# Designing a minibinder against bacterial PurS

The most distinctive residue of this site is a lysine on a β-strand, a positive charge next to a glutamate and a stretch of hydrophobic surface. It belongs to PurS, a subunit of bacterial phosphoribosylformylglycinamidine synthase, targeted here by a 93-residue helical minibinder. All structures and binding outcomes below come from computation, and none has been measured.

Target sequence: MRKFKITIDIMPIDSVLDPQGEAIELILKNNPNYQANNFRVGKKIEFTLESNNNSTAKNTVKDLCEKFLVNEIIEKYKIKIENAKN

Starting binder: MSEEKKELKKIFDEEVDKFDIDPEIKELFKKAFEKILSFEDMPAGSFFIDAMGFIELAMSFDPETRKILLKKFIKEKVELYEKAYELKKKLNQ

Computed backbone of the complex, before any changes:
């Protein structure tokens, strides 16, 4: 078994309402220091995965995203897989 | 509800209970997550993570502002997941 470092970047799909982004906008709407709008809030998830090879690791991570971490109807994501360290 | 979902629900409720927030708001979170878990084949982990992070953000505000932010978050997330579930059902038919 080899160790892989996994990074998953998750963002709301561009056309989908983002309640967290709206909350930031609400917080800031009366603050004259900031004239900002269209906030989009995502998340970055990093973890270590033990797997036989890169291909198997990728399939495992994709399954984890599809079944638990990511709602693909309203979110988009990117996976980065690295061999864990020297 | 499957055994996996029952365990996830238990964990979620325990994590919500750790926050010093209005009991009414805790109950709203718990009911929202239960509803999302009832959606067949709908991944719930993203909501769980977003909820924990958003409660933590809201803790930096006064209790009245915090309550407004948390209620709005819950309402809009549940509506979003309801709409996502309806779309998922259409695409599978």
């Amino acid at each position: 078994m080899r160790k892989f470092k996994i990074t998953i970047d998750i963002m709301p799909i561009d056309s989908v309402l983002d309640p967290q982004g709206e909350a930031i906008e609400l917080i800031l709407k009366n603050n004259p220091n900031y004239q900002a709008n269209n906030f989009r809030v995502g998340k970055k998830i990093e973890f270590t995965l033990e797997s036989n090879n890169n291909s198997t690791a990728k399939n495992t991570v994709k399954d984890l995203c599809e079944k638990f971490l990511v709602n693909e109807i309203i979110e988009k994501y990117k996976i980065k897989i690295e061999n864990a360290k020297n | 509800m499957s055994e996996e979902k029952k365990e996830l629900k238990k964990i979620f409720d325990e994590e919500v209970d750790k926050f010093d927030i209005d009991p009414e708001i805790k109950e709203l979170f718990k009911k929202a997550f239960e509803k999302i878990l009832s959606f067949e084949d709908m991944p719930a982990g993203s909501f769980f993570i977003d909820a924990m992070g958003f409660i933590e953000l809201a803790m930096s505000f006064d209790p009245e502002t915090r309550k407004i932010l948390l209620k709005k978050f819950i309402k809009e997330k549940v509506e979003l997941y309801e709409k996502a579930y309806e779309l998922k059902k259409k695409l599978n038919q």

That lysine is Lys43, and the glutamate is Glu75. In the starting model, the binder's third helix lies against them and reaches target Phe68 and Gln20, while its fourth helix runs past target Glu22, Pro19, Ile74 and Ile73. Each round is judged against the parent sequence, meaning the best design so far.

## Round 1: A84S

Introducing A84S is predicted to raise binding. Binder Ala84, in helix 4, only rests against target Ile73. Serine keeps that contact and adds a hydrogen bond to target Asn71, so a small hydroxyl seems well suited to this partly polar loop. Nearby contacts shift too, with binder Ser46 gaining backbone hydrogen bonds to target Lys43 and Phe68. A84S enters the parent sequence.

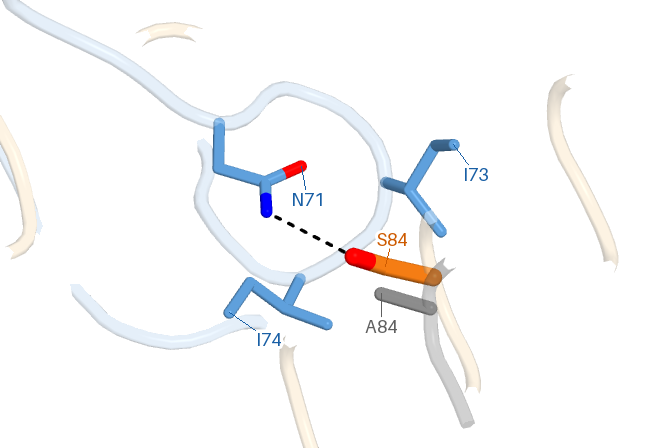
A84S beside target Asn71, Ile73 and Ile74, with the old side chain gray, the new one orange and target residues blue. These views use one predicted model apiece and draw its polar contacts as dashes; a bond that most other predictions lack is treated as absent in the text.

## Round 2: S60L+Y81W

With S60L+Y81W, binding would probably improve. In helix 3, Ser60 has no consistent partner, and leucine just grazes target Ile27. In helix 4, Trp81 lies against target Asn71 and Ile74, as the tyrosine did. Either the leucine or the broader ring could bury more nonpolar surface, but the pair cannot tell us which matters. Both are carried forward.

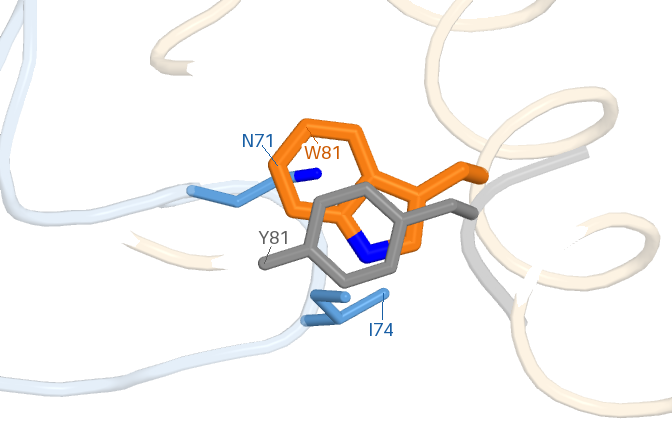
Y81W with target Asn71 and Ile74.

## Round 3: D50W+L80Y

The predicted effect of D50W+L80Y on binding is a large reduction. In the parent sequence, Asp50 in helix 3 forms a salt bridge with target Lys43, and Leu80 in helix 4 sits against target Val16 and Ile74. The variant cannot be placed reliably on the target, so there are no new contacts to interpret. Lost charge pairing and excess bulk are both plausible causes. The pair is dropped.

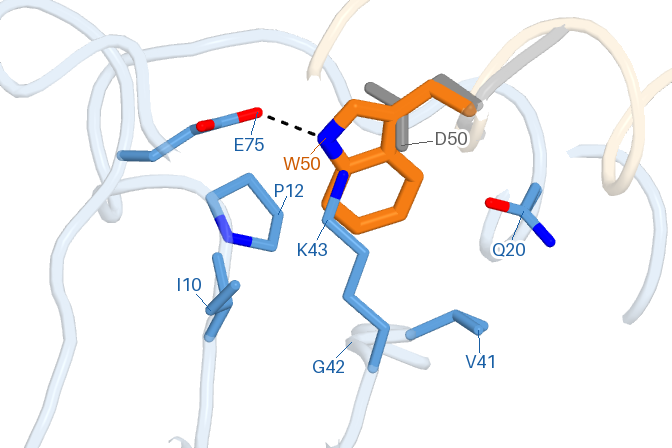
D50W with nearby target residues, including Gln20, Lys43 and Glu75.

## Round 4: S46A

Incorporating S46A is expected to reduce affinity. Binder Ser46, early in helix 3, hydrogen-bonds to target Lys43 and Glu75. Alanine preserves the backbone bond to target Phe68 and the contact with Val70, but has no hydroxyl to offer the charged pair. That probably explains the loss, and serine stays.

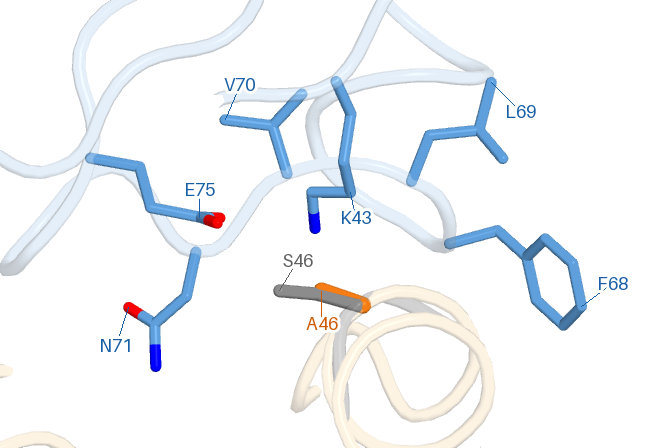
S46A among target Lys43, Phe68, Val70 and Glu75.

## Round 5: G45P+I49M

For G45P+I49M, the computed verdict is strongly destabilizing for binding. Both positions are in helix 3. Gly45 makes a backbone hydrogen bond to target Phe68, which proline, lacking an amide hydrogen, replaces with simple packing. Met49 keeps the isoleucine's contact with target Lys43 and also reaches target Ile45. Meanwhile, binder Leu8 leaves target Phe68 and binder Ser46 leaves target Val70. I suspect the proline, though it is not tested alone. Neither substitution is kept.

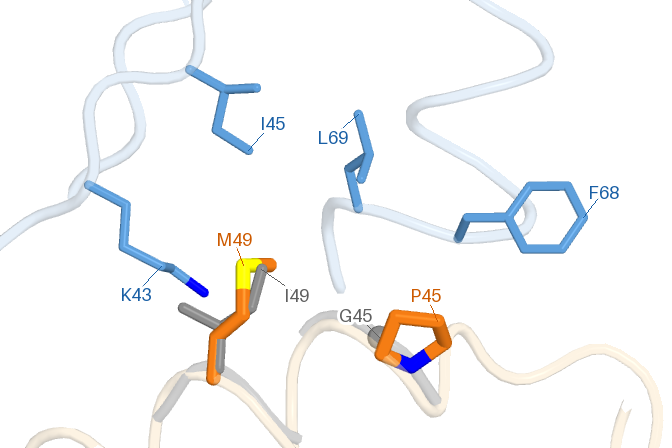
G45P+I49M with target Lys43, Ile45, Phe68 and Leu69.

## Round 6: G45I

Introducing G45I should lower binding, according to the model. Isoleucine touches target Phe68, but the backbone hydrogen bond disappears, along with the same Leu8 and Ser46 contacts as in round 5. A new contact from binder Glu4 to target Phe68 does not compensate. Since isoleucine has an amide hydrogen, the shared problem is probably space: a side chain here seems to keep the backbones apart. Glycine remains.

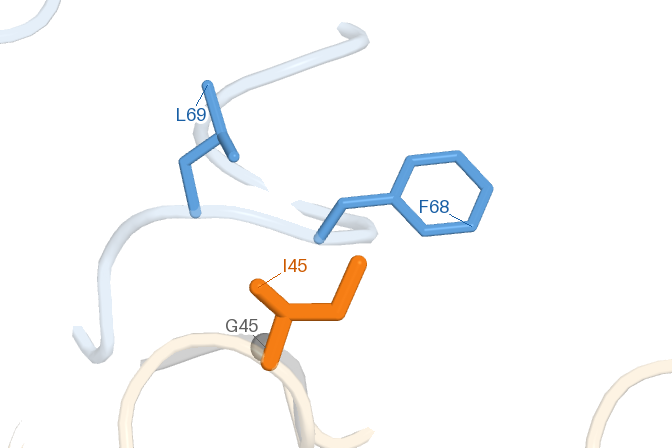
G45I next to target Phe68 and Leu69.

## Round 7: G53Q+L87I

If G53Q+L87I were made, binding would probably be improved. Gly53 in helix 3 hardly reaches target Gln20, whereas glutamine hydrogen-bonds to it and lies along target Lys43. In helix 4, Ile87 turns the leucine's glancing contact with target Ile73 into proper packing. Amide meets amide and aliphatic meets aliphatic, so either could contribute. Both join the parent sequence.

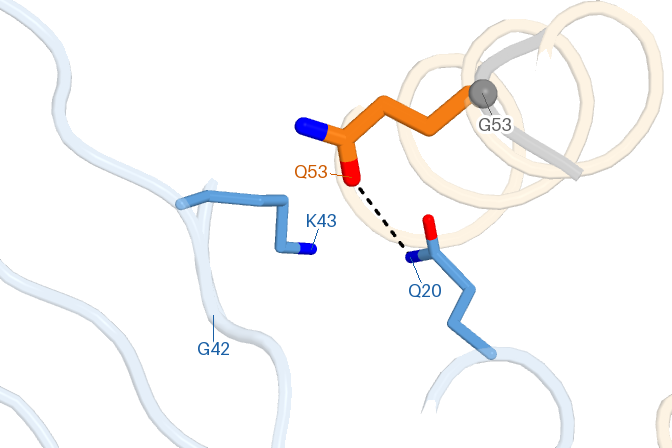
G53Q with target Gln20, Gly42 and Lys43.

## Round 8: F54Y+L60E

The modelled effect of F54Y+L60E on binding is roughly neutral. These helix 3 positions keep their partners: Tyr54 covers target Pro19 and Gln20, and Glu60 still leans on target Ile27. Binder Gln53 also gains a hydrogen bond to the backbone of target Gly42. The added polarity appears tolerated, unless opposing effects cancel. The parent sequence is unchanged.

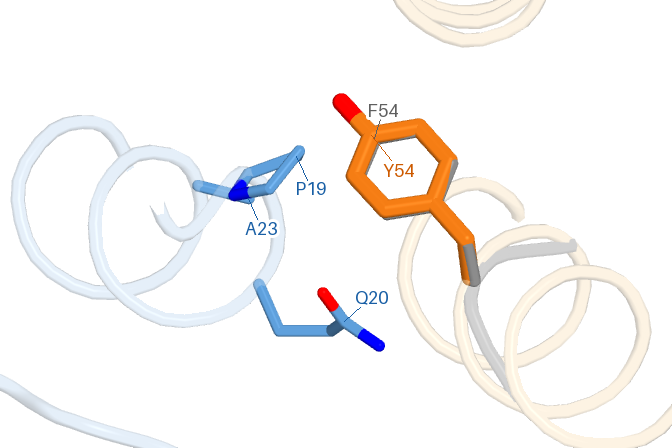
F54Y against target Pro19, Gln20 and Ala23.

## Round 9: K77G

Incorporating K77G is predicted to boost affinity. Neither lysine nor glycine at this helix 4 position makes a lasting contact with the target, so the contacts do not explain the gain. Glycine usually destabilizes helices, which makes this a poor basis for a general rule. K77G is carried forward.

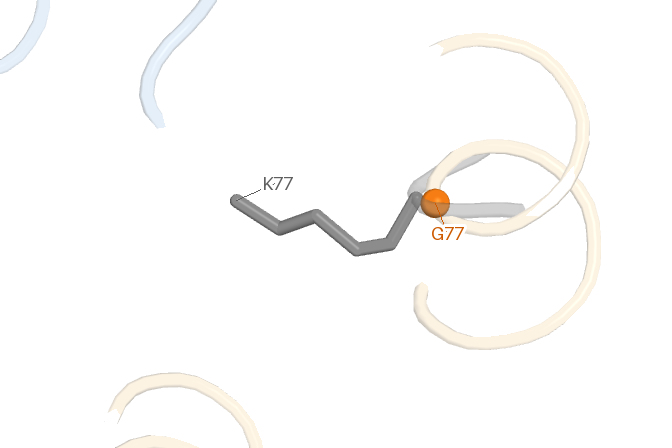
K77G, with no target residue close enough to be drawn.

## Round 10: S46A

On the updated parent sequence, S46A is computed to be destabilizing for binding. Alanine retains the backbone bonds to target Lys43 and Phe68 but loses the hydroxyl's bonds to Lys43 and Glu75. Binder Gln53 also lets go of target Gln20. Agreement with round 4 strengthens the case for the hydroxyl, and serine is retained.

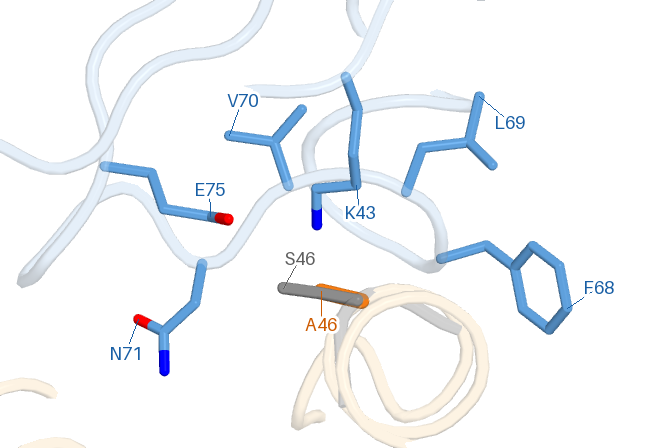
S46A with target Lys43, Phe68, Val70 and Glu75.

## Round 11: D50Y

Introducing D50Y is expected to lower binding sharply. Tyrosine settles against target Pro19 and Gln20, giving up the salt bridge to Lys43. Binder Gln53 switches its hydrogen bond from target Gln20 to the Gly42 backbone. Aspartate sits near the like charge of target Glu75, but removing that repulsion apparently does not repay the lost ion pair. Asp50 stays.

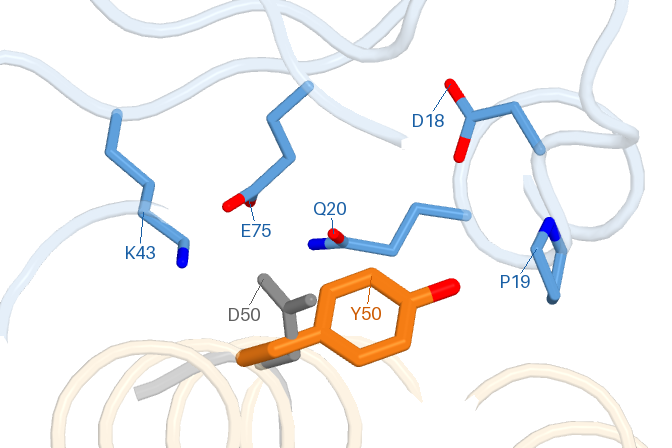
D50Y with target Asp18, Pro19, Gln20, Lys43 and Glu75.

## Round 12: F29Y+S84V

With F29Y+S84V, binding would probably be compromised. Position 29, in helix 2, has no regular target contact with either ring. Val84 still meets target Ile73 but cannot hydrogen-bond to Asn71, and binder Trp81 loses target Ile74. This points toward position 84, although an indirect effect of Tyr29 remains possible. Both are discarded.

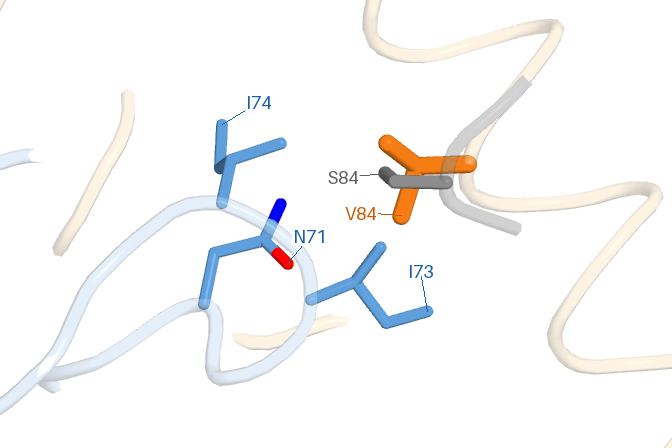
S84V beside target Asn71, Ile73 and Ile74.

## Round 13: S84Y

Judged against the parent sequence, S84Y brings a large reduction in predicted binding. The ring presses on target Asn71 and Ile73 without making serine's hydrogen bond, and binder Trp81 again loses target Ile74. Tyrosine's hydroxyl is presumably too far from the backbone, on too bulky a side chain. Serine, also favored over alanine in round 1, stays.

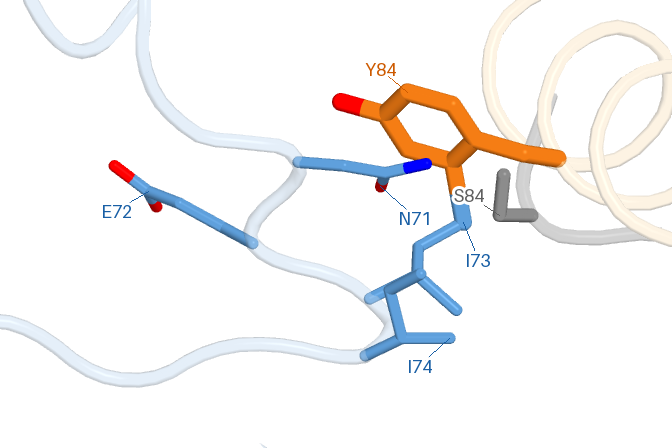
S84Y with target Asn71, Glu72, Ile73 and Ile74.

## Round 14: L80F+L91E

Incorporating L80F+L91E is predicted to reduce affinity greatly. In helix 4, Phe80 gives up the leucine's packing on target Ile74 and merely brushes target Leu17. Glu91 loses a faint contact with target Ile73, and binder Trp81 comes off target Ile74. An aromatic ring may fit poorly at position 80, but here, as in round 3, a second substitution clouds the reading. Neither is adopted.

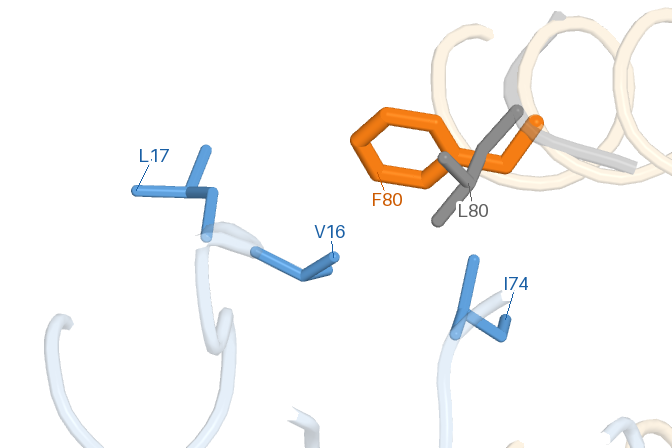
L80F near target Val16, Leu17 and Ile74.

## Round 15: I87V

For I87V, the computed verdict is about neutral for binding. Valine, shorter by one carbon, still packs against target Ile73. Elsewhere, binder Leu80 gains target Val16 while binder Leu60 loses target Ile27. Either branched side chain seems adequate, and the parent sequence keeps isoleucine.

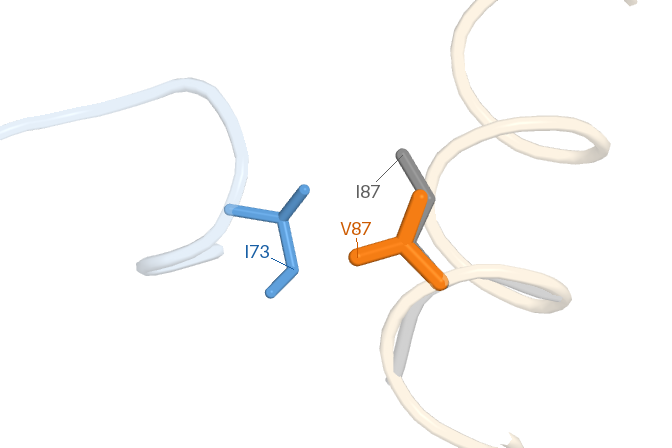
I87V against target Ile73.

## Round 16: L8M+F73Q

Introducing L8M+F73Q is predicted to lower binding. Met8 in helix 1 keeps the contact with target Phe68, and Gln73 in helix 4 keeps the one with target Pro19. Binder Gln53 even gains contacts with target Gly42 and Lys43, so the contacts offer no clear explanation. Glutamine may cover proline less well than an aromatic ring does, but that is untested alone. Both are dropped.

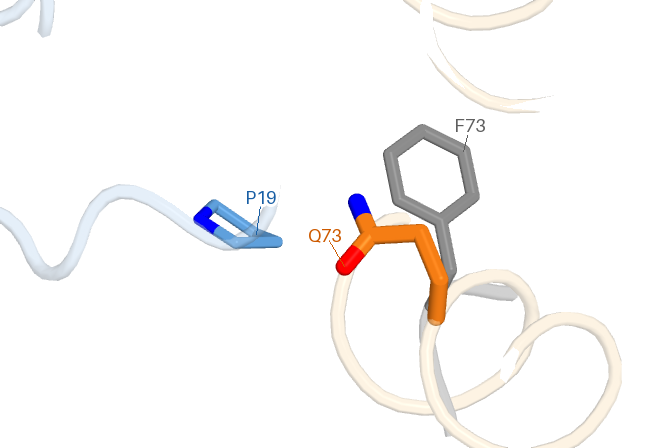
F73Q next to target Pro19.

## Round 17: P43W

If P43W were made, binding would probably be severely compromised. Binder Pro43, in the loop before helix 3, nestles against target Phe68, Val70 and Asn71. Tryptophan leaves Phe68, reaches target Ile73 and hydrogen-bonds to the backbone of target Glu66 and Val70. Those additions look attractive, but proline's compact fit and restraint on the loop may matter more. Proline stays.

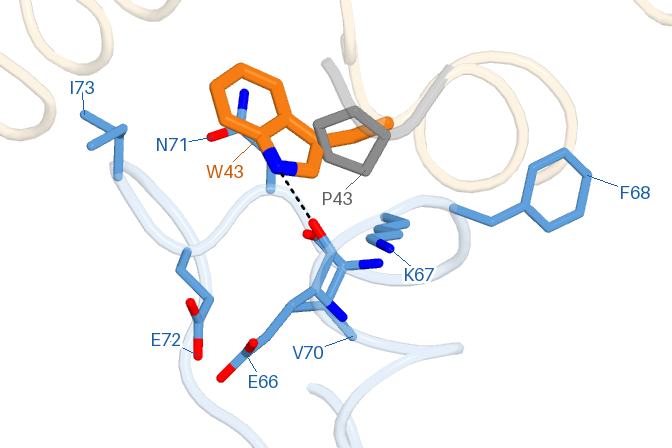
P43W with target Glu66, Phe68, Val70, Asn71 and Ile73.

## Round 18: D50H

The expected effect of D50H on binding is a large reduction. Histidine only skims target Pro19, Gln20 and Lys43, and the salt bridge is gone. Binder Gln53 loses its bond to target Gln20, and binder Trp81 loses target Ile74. Every replacement tried here removes the negative charge and adds a ring, so both may contribute. Aspartate is retained.

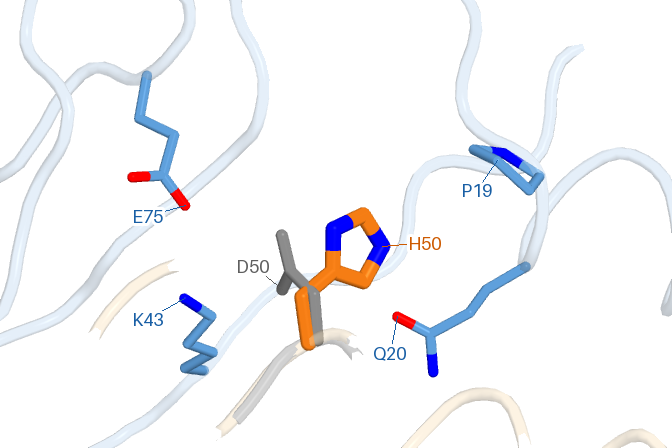
D50H with target Pro19, Gln20, Lys43 and Glu75.

## The resulting design

The best design is the parent sequence from round 9, carrying G53Q+S60L+K77G+Y81W+A84S+L87I. It is predicted to bind far better than the start, with a confidently modelled interface.

Final binder: MSEEKKELKKIFDEEVDKFDIDPEIKELFKKAFEKILSFEDMPAGSFFIDAMQFIELAMLFDPETRKILLKKFIKEGVELWEKSYEIKKKLNQ

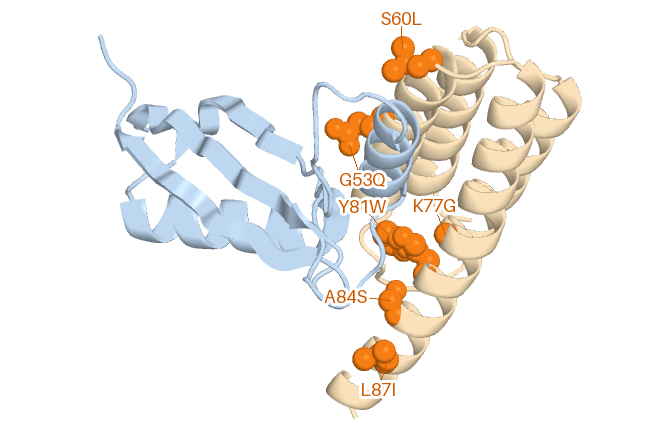
The final complex, with the target pale blue, the binder pale orange and side chains that differ from the start as orange spheres.

## What this target wants from a binder

The predictions favor small, well-placed polar groups around target Lys43. Binder Asp50 supplies a counter-charge, and Ser46 supplies a hydroxyl shared with target Glu75. Near target Phe68, they favor a compact proline at binder position 43 and a glycine at 45 that lets the backbones meet.

Along the target's Asn71 to Ile74 loop, the preferred arrangement is serine at binder position 84, leucine at 80, an aromatic at 81, and isoleucine or valine at 87. Across the target helix from Pro19 to Ile27, the best model uses binder Phe54, Leu57, Leu60, Phe61 and Phe73 for packing, Gln53 for a hydrogen bond to target Gln20, and Lys72 for a salt bridge to target Glu22. Support for these last positions comes only from modelled contacts or paired substitutions.

The predictions argue against bulky rings at binder positions 43, 50 and 84, and possibly 80, against adding a side chain at 45, and against removing the hydroxyl at 46. On this surface, extra packing generally fails to make up for a lost salt bridge or hydrogen bond.